A phenylalanine sits in a loop of the target, a DUF5611 domain-containing protein, just beyond a pair of prolines. A strand leads into this loop, and a helix carrying methionines and basic residues follows it. The binder is a 69-residue minibinder built around three helices.

Target sequence: MERFDVRRGLIKEVEGTGGLGALAKEFFDHVEDSSDKSFEASHGVMTSIEARYENGAMIVDVTNVPPDFENPEAMKSAMEDRKRWTAFLDRATGYNSKQRGDKAKEGAKKASKAKSAISAAKHFMEMSESITEDKREQAESLIREIEELLEDNDNTKAKGRAEKLNKLFN

Starting binder: QSSSSSSSSSSRAEALKLFQELFLKFLYNPSDDALKELKRAMKEYASSTDSEHSEKAKEILEILDEYQQ

In silico complex, binder last:
């Protein structure tokens, strides 16, 4: 499962012009269970594609089969499938491959900062005897939220909650 | 730096498997970094295999290079 940021306002535009399912039909051979906000599909090496808009992002789950890597024709076909997937992502997210790559790097930094904030808070709570039970409970609640957000790959929200966690002990 | 042919065959299979895994990840989440990893893995496969397979690997590297354009 992967989470892609979507350009502000694009989800409304896509929903207003036939929906995510209709957009998917422009790119993939077999589109089923399509709606304004979701679809299931398959195309070439992508044997199962599941996608939906959720909370201002696009959530995808793609199952691929490997081509014969010693056969250049099979590799060319797989790369054509990849280009088709990239073109769909460009249209469905409003960002190109470079922008999505930059966002992924930013997300990894955010995740690292969130994990560091959790470790620092846990260490501080172990070492300090002056922390009120109320602050300890708030910190533990924030840690659970951050861990959930990291599991869902929502690294922007995870970092935001981590900043709140850091401020709790300042 | 091993000269064992058994080690060479095992190393070739491992390099190909790594490339396959990286290629599937690239298809799922395409990025410039993922493409760089793919190229690195294919270059390693090309250097660890025989001349026939190395030529096929070089053709694949050309396909990957054209992809960025």
């Amino acid at each position: 499962m992967e989470r892609f940021d979507v350009r502000r306002g694009l989800i409304k535009e896509v929903e207003g012009t036939g929906g995510l399912g209709a957009l998917a039909k422009e790119f993939f051979d077999h589109v089923e269970d399509s709606s304004d906000k979701s679809f299931e599909a398959s195309h070439g090496v992508m044997t199962s594609i599941e996608a939906r808009y959720e909370n201002g992002a696009m959530i995808v789950d793609v199952t691929n089969v490997p081509p014969d890597f010693e056969n250049p024709e099979a590799m060319k076909s797989a790369m054509e499938d990849r280009k088709r997937w990239t073109a769909f992502l460009d249209r469905a997210t409003g960002y190109n491959s470079k922008q999505r790559g930059d966002k992924a790097k930013e997300g990894a930094k955010k995740a690292s900062k969130a994990k560091s904030a959790i470790s620092a808070a846990k260490h501080f709570m172990e070492m300090s005897e002056s922390i009120t039970e109320d602050k300890r409970e708030q910190a533990e609640s924030l840690i659970r939220e951050i861990e959930e957000l990291l599991e869902d790959n929502d690294n922007t929200k995870a970092k935001g909650r981590a900043e709140k966690l850091n401020k709790l002990f300042n | 730096q091993s000269s064992s042919s058994s080690s060479s065959s095992s190393s070739r299979a491992e390099a190909l498997k790594l490339f396959q895994e990286l290629f599937l990840k690239f298809l799922y989440n395409p990025s410039d970094d993922a493409l760089k990893e793919l190229k690195r893995a294919m270059k390693e496969y090309a250097s660890s295999t025989d001349s026939e397979h190395s030529e096929k690997a070089k053709e694949i590297l050309e396909i990957l290079d054209e992809y960025q354009q």

All structures and binding effects here are computed, and only experiments could confirm them. Each round edits the baseline, the best binder so far. The first baseline is the starting design, which the model cannot place on the target with confidence.

Problem: Round 1 edits the binder from Y to V at position 28, in helix 1, and N to D at position 29, in the following loop. What do a smaller side chain and an added negative charge do?

Solution: By the model, binding is about as likely as before. The binder still has no reliable pose, so there are no contacts to interpret, and the baseline stays.

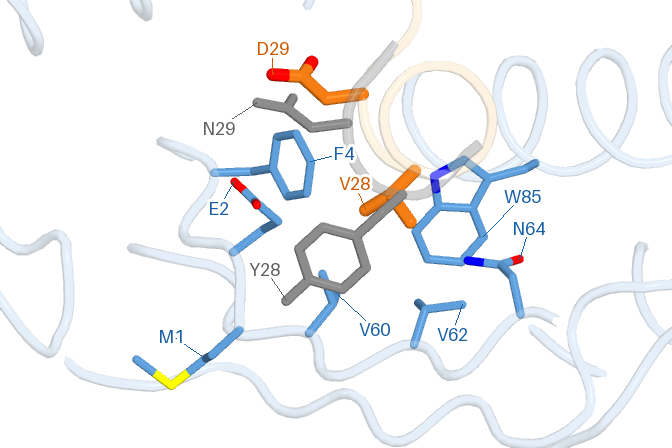
Y to V at position 28 and N to D at position 29, with old side chains gray, new ones orange and target residues, including V62 and N64, blue. Only one of the repeated predictions is pictured each time, with dashes for its possible hydrogen bonds; only those that persist from model to model count as bonds in the text.

Problem: Round 2 tries N to R at position 29 and K to G at position 56, in helix 3. Does moving a positive charge matter?

Solution: The predicted chance of binding hardly moves. Placement remains uncertain with either charge at position 29, and neither edit is kept.

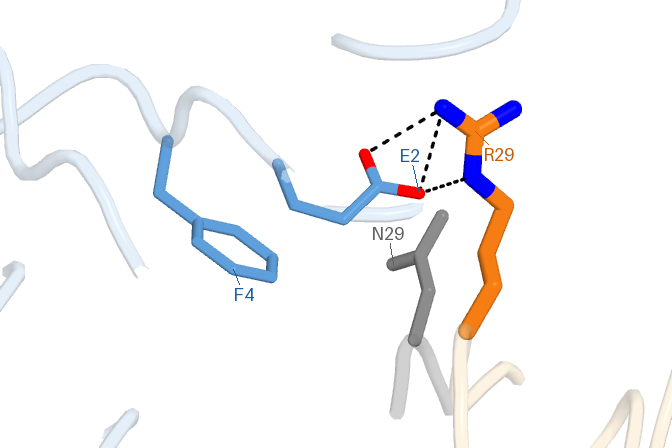
N to R at position 29, with target E2 and F4.

Problem: Round 3 combines N to R at position 29, L to F at position 64 in helix 3, and Y to F at position 67 in the tail. What comes of these phenylalanines?

Solution: The model rates this binder about as likely to bind as the baseline. Phenylalanine offers a broad nonpolar face, but no dependable pose emerges to show it in use. The starting design remains the baseline.

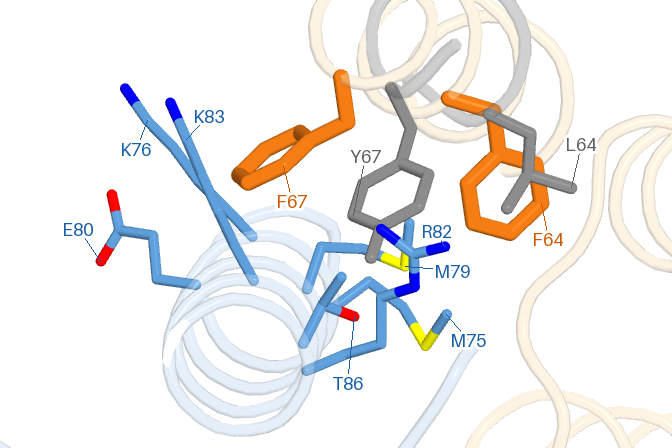
Y to F at position 67 and L to F at position 64, with target residues including M75, M79 and K83.

Problem: Round 4 replaces two rings in helix 1, with F to V at position 23 and Y to D at position 28. How does the binder fare?

Solution: It is more likely to bind, by the model, and becomes the baseline. A pose now emerges: binder V23 nestles against target P67 and M75, while binder D28 grazes target N64. A compact hydrophobe plausibly suits the proline and methionine, and a short polar group the asparagine, but the edits' separate shares are unknown.

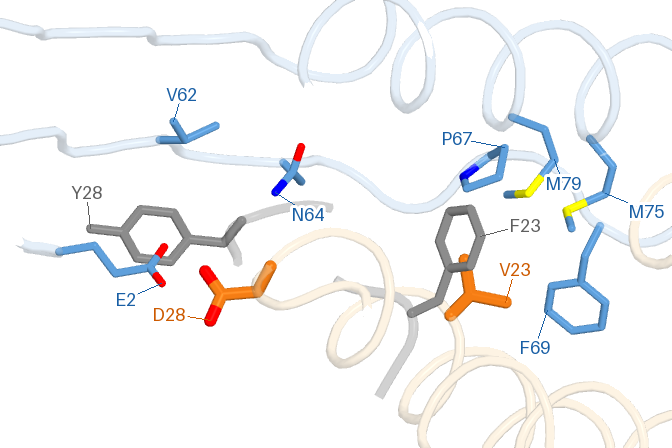
Y to D at position 28 and F to V at position 23, with target residues including N64, P67 and M75.

Problem: Round 5 makes one edit, F to A at position 19 in helix 1. What happens when a ring shrinks to a methyl group?

Solution: Binding is predicted to be about equally likely. Alanine touches target F69, as the ring did. Binder V23 also reaches F69 and binder H53 hydrogen-bonds to target E70, while binder L16 leaves E70 and binder Q20 leaves target P66. These shifts may offset each other. The edit is dropped.

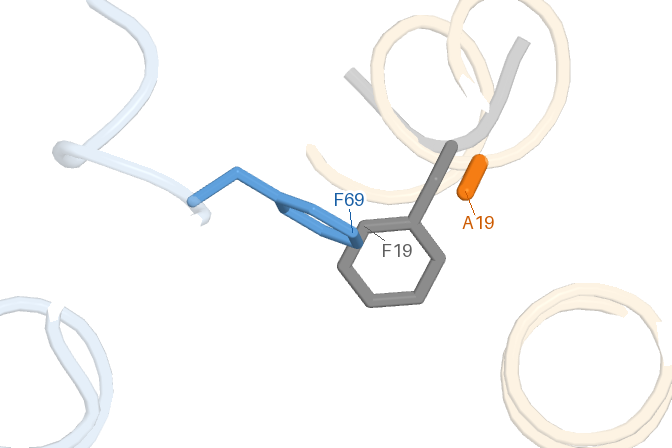
F to A at position 19, beside target F69.

Problem: Round 6 tries F to I at position 19. How does a branched aliphatic side chain compare?

Solution: The model finds this binder more likely to bind, and I19 joins the baseline. Both residues rest against target F69, so the contacts alone do not explain the gain. Isoleucine may fit more snugly than phenylalanine while supplying more surface than alanine.

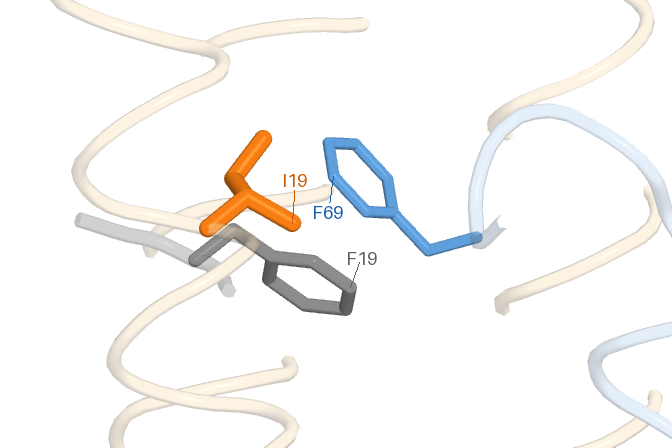
F to I at position 19, beside target F69.

Problem: Round 7 makes R to S at position 12 and D to Y at position 28, both in helix 1, with E to K at position 66 in helix 3. What is the net effect?

Solution: Binding becomes less likely in the model, so the baseline stands. Binder R12 loses its salt bridge to target E70. Binder D28, which hydrogen-bonds to target N64 in the baseline, gives way to a tyrosine lying against target V62. Position 66 loses its light touch on target K83, and the backbone of binder L27 loses a hydrogen bond to target R82. Binder M42 and Y45 do reach target F69, and binder H53 bonds to E70, but the polar losses apparently outweigh this. No single edit can be blamed.

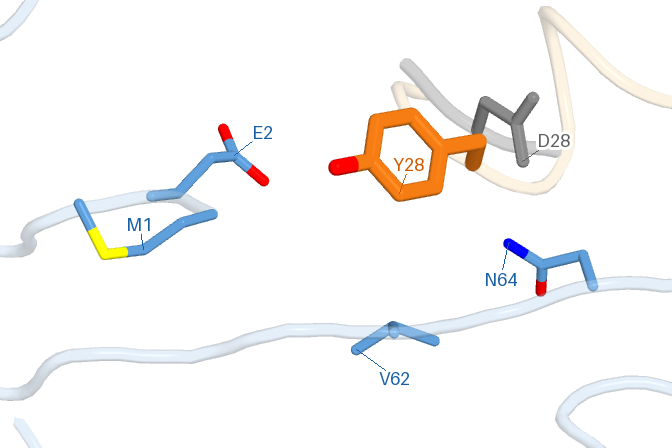
D to Y at position 28, with target M1, E2, V62 and N64.

Problem: Round 8 edits L to S at position 16 in helix 1. What does a small polar residue do here?

Solution: This binder is more likely to bind, by the model, and S16 is carried forward. Leucine touched target F69 and E70, whereas serine touches only F69. Binder M42 and Y45 close in on F69 and binder H53 hydrogen-bonds to E70, while binder Q20 leaves target P66 and binder I60 leaves E70. Less bulk may let the loop settle against helix 2, although the same new contacts appeared in round 7 and cannot be the whole explanation.

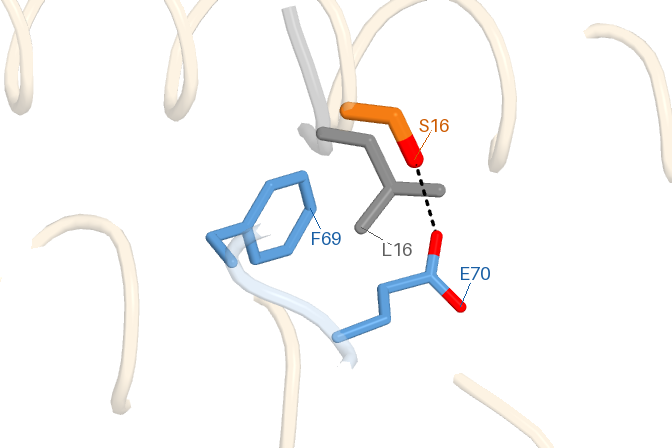
L to S at position 16, with target F69 and E70.

Problem: Round 9 tries M to D at position 42 in helix 2. What follows when an acid replaces a hydrophobe?

Solution: The modelled likelihood of binding stays roughly level, and the edit is not kept. Methionine lay against target F69, while aspartate finds no stable partner, and binder H53 loses its bond to target E70. Compensation may come from binder Q20, now hydrogen-bonded to the backbone of target P67 and F69, and binder I60, now touching F69.

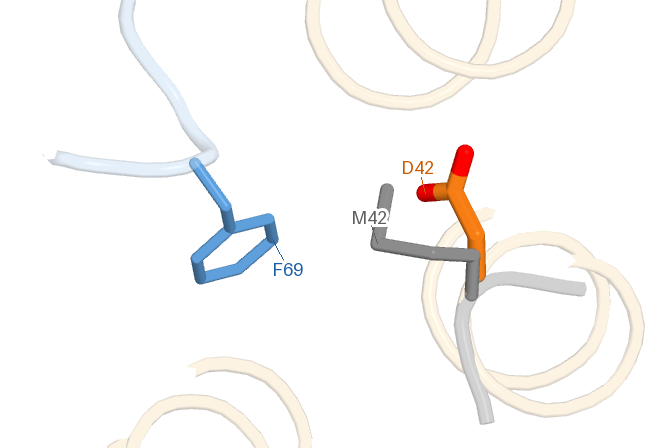
M to D at position 42, near target F69.

Problem: Round 10 brings N to Y at position 29, Y to W at position 45 in helix 2, and I to V at position 60 in helix 3. How do they perform together?

Solution: The model judges binding more likely, and all three enter the baseline. Position 29 has no lasting target contact before or after. Binder Y45 touched target F69 and hydrogen-bonded to E70, whereas tryptophan lies against both. Binder V60 keeps isoleucine's contacts with target P72 and M75. Binder L27 gains target A78 and binder K56 gains P72, though binder H53 loses its bond to E70. Closer nonpolar packing may explain the gain, but no edit is isolated.

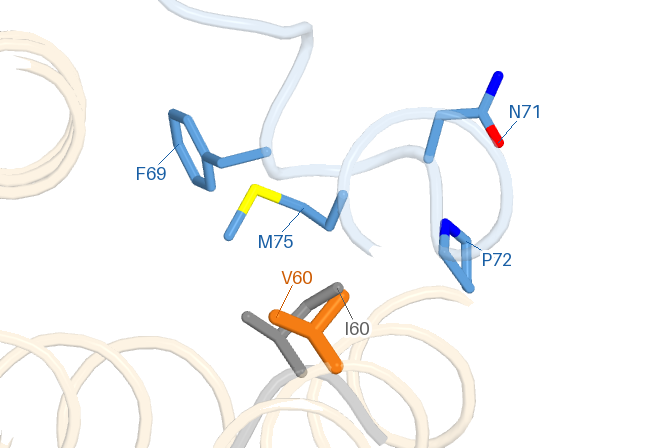
I to V at position 60, with target residues including P72 and M75.

Problem: Round 11 pairs Q to R at position 20 in helix 1 with Y to F at position 67. Does either show in the result?

Solution: Binding is neither more nor less likely to any clear degree, by the model. Arginine keeps glutamine's contact with target F69 and adds P66. Binder F67 holds on to target M79 and K83 but lets go of R82. The baseline is unchanged.

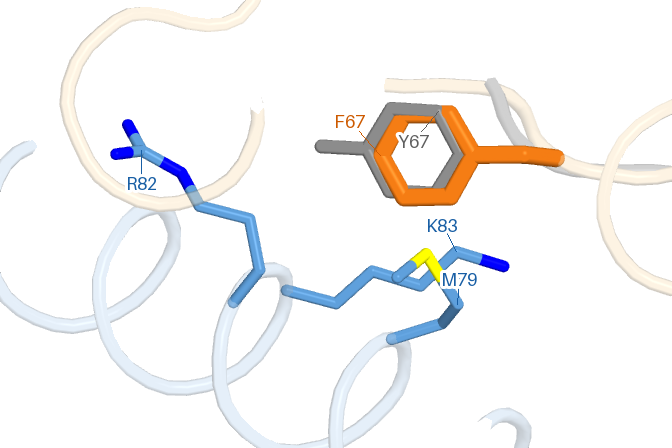
Y to F at position 67, with target M79, R82 and K83.

Problem: Round 12 makes D to E at position 28, M to F at position 42 and L to M at position 64. What do these chemically similar replacements do?

Solution: The binder is far less likely to bind, by the model, and is discarded. The longer acid at position 28 loses the hydrogen bond to target N64, only brushing it and target E2. Binder L64 sat firmly against target M79, but methionine just skims M75 and M79. Position 42 still meets target F69, and binder Y29 gains E2. Length and shape seem to matter at positions 28 and 64, though any of the edits could contribute.

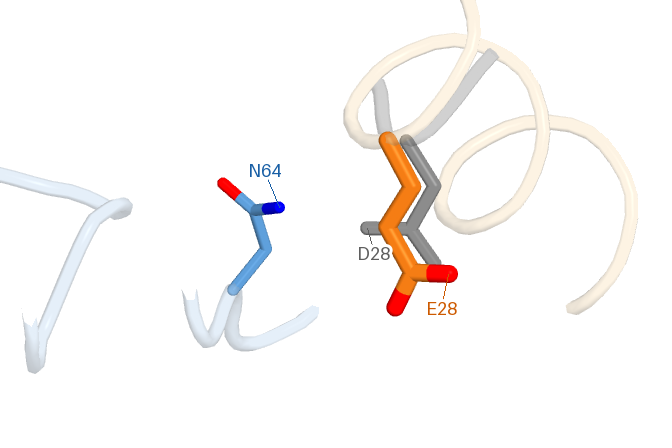
D to E at position 28, beside target N64.

Problem: Round 13 combines S to A at position 16, L to Q at position 24 in helix 1, and Y to F at position 67. Where does that leave the binder?

Solution: It is about as likely to bind as the baseline in the model, and is not adopted. Positions 16 and 67 keep their partners. Binder L24 covered target N64, V65 and P66, while glutamine touches P66 and hydrogen-bonds to the backbone of N64, perhaps a fair exchange. Binder V23 and L27 gain P66 and binder I63 gains target M79, but binder Q20 leaves target F69 and L27 leaves target A78.

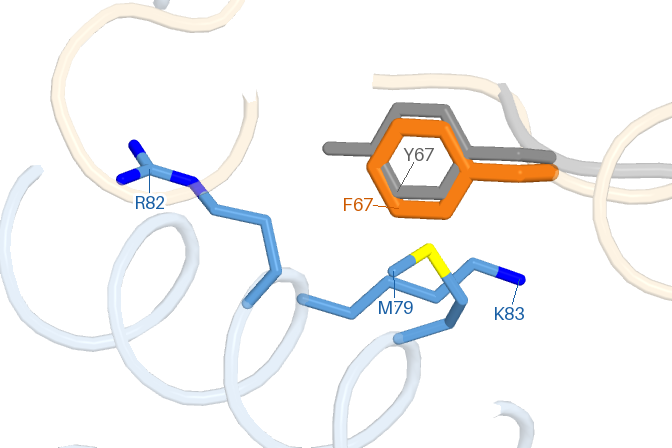
Y to F at position 67, alongside target M79, R82 and K83.

Problem: Round 14 pairs S to A at position 16 with F to Y at position 26 in helix 1. What is the effect of moving a hydroxyl group?

Solution: Predicted binding becomes much less likely, and the baseline holds. Binder F26 rested on target M79, but tyrosine merely grazes target R82. The pose shifts, binder positions 16 and 20 lose target F69, and binder L24 loses target V65 and P66. Since A16 was tolerated among the edits of round 13, suspicion falls on Y26.

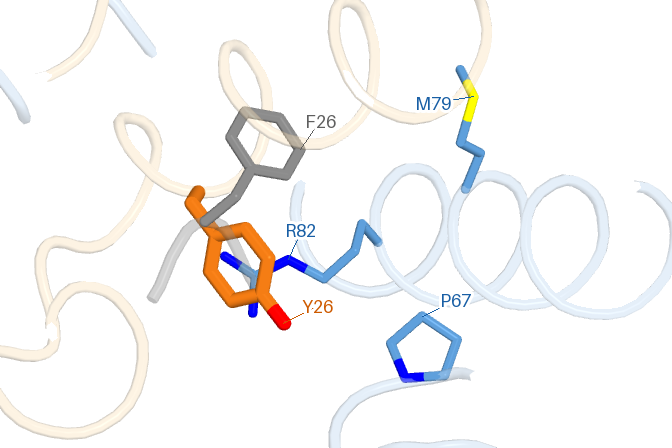
F to Y at position 26, with target P67, M79 and R82.

Problem: Round 15 makes F to Y at position 26, L to Y at position 27 in helix 1, and Q to R at position 68 in the tail. How does this combination fare?

Solution: By the model, it is far less likely to bind, and it is set aside. Binder Y26 stays on target M79. Binder Y27 keeps leucine's contacts with target N64, A78 and R82, adding packing against target V45 and R82 and a hydrogen bond to the backbone of A78. However, binder L24 loses N64 and target V65, and position 68 no longer brushes target K83. Added contacts evidently need not mean a better fit.

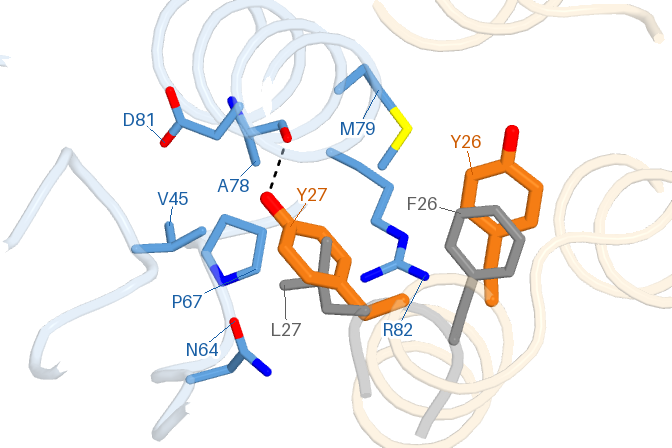
L to Y at position 27 and F to Y at position 26, with target residues including A78, M79 and R82.

Problem: Round 16 couples F to Y at position 26 with H to K at position 53 in helix 3. What results?

Solution: The model again makes binding much less likely, so neither edit is kept. Position 26 still touches target M79, and position 53 loses only a faint contact with target E70, which hardly explains the drop. Y26 is common to rounds 14 through 16, though never tested alone. Its hydroxyl may be costly to bury near the methionine.

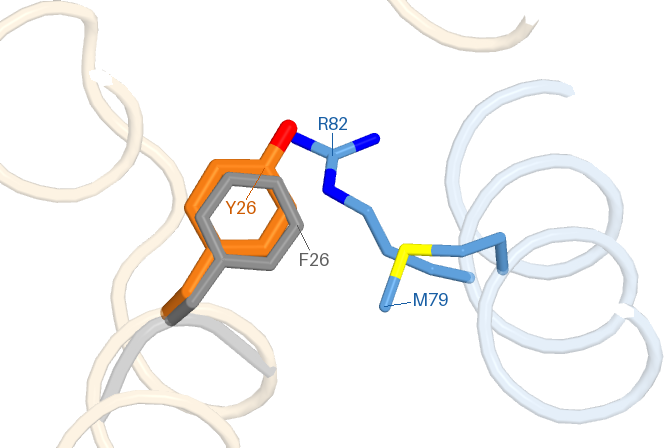
F to Y at position 26, with target M79 and R82.

Problem: Round 17 tests Y to F at position 67 alone. What does this hydroxyl contribute?

Solution: The likelihood of binding is essentially unchanged, by the model. Either ring lies against target M79, R82 and K83, suggesting that the hydroxyl adds little. The baseline keeps Y67.

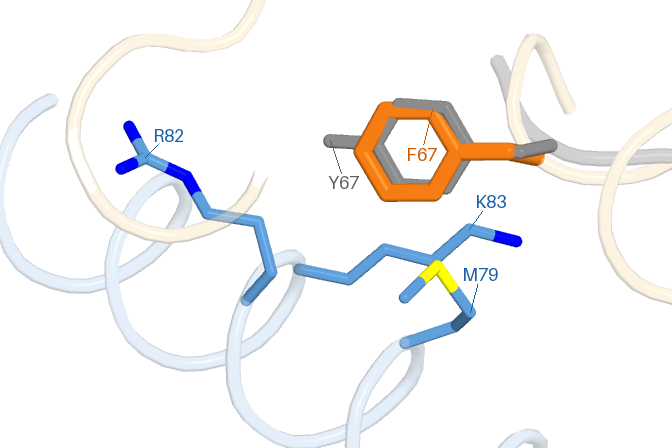
Y to F at position 67, next to target M79, R82 and K83.

The best design is the one from round 10, carrying S16, I19, V23, D28, Y29, W45 and V60. By the model, it is far more likely to bind than the start, and its interface is predicted with confidence.

Final binder: QSSSSSSSSSSRAEASKLIQELVLKFLDYPSDDALKELKRAMKEWASSTDSEHSEKAKEVLEILDEYQQ

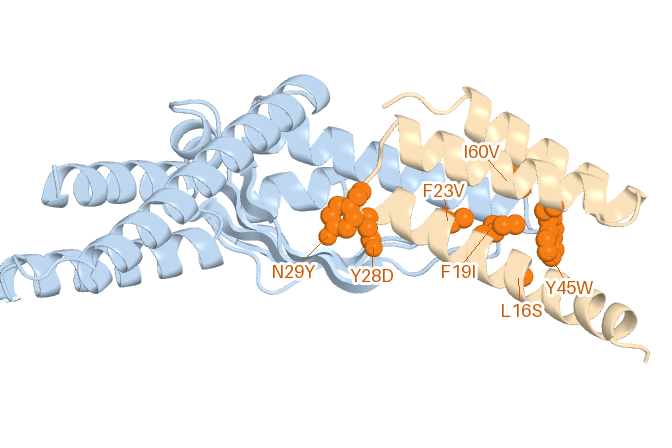
The whole final complex, with the target pale blue, the binder pale orange and side chains that differ from the start as orange spheres.

Around target F69, the predictions favor a small residue at binder position 16 and a medium, branched hydrophobe at 19, with W45 alongside. Binder Q20 and M42 also touch this ring but appear replaceable. Toward target N64, they favor a short hydrogen-bonding aspartate at 28, with binder L24 covering the start of the loop.

Along the target's helix, the predictions favor mostly nonpolar side chains: binder V23 and V60 against target M75, V60 and I63 against P72, F26 and L64 against M79, and either aromatic ring at 67. Binder L27 adds a backbone hydrogen bond to target R82.

The clearest thing to avoid is tyrosine at binder position 26. Tyrosine at 27, glutamate or tyrosine at 28, methionine at 64 and the loss of R12 also deserve caution, although their predicted setbacks all come in combination with other edits.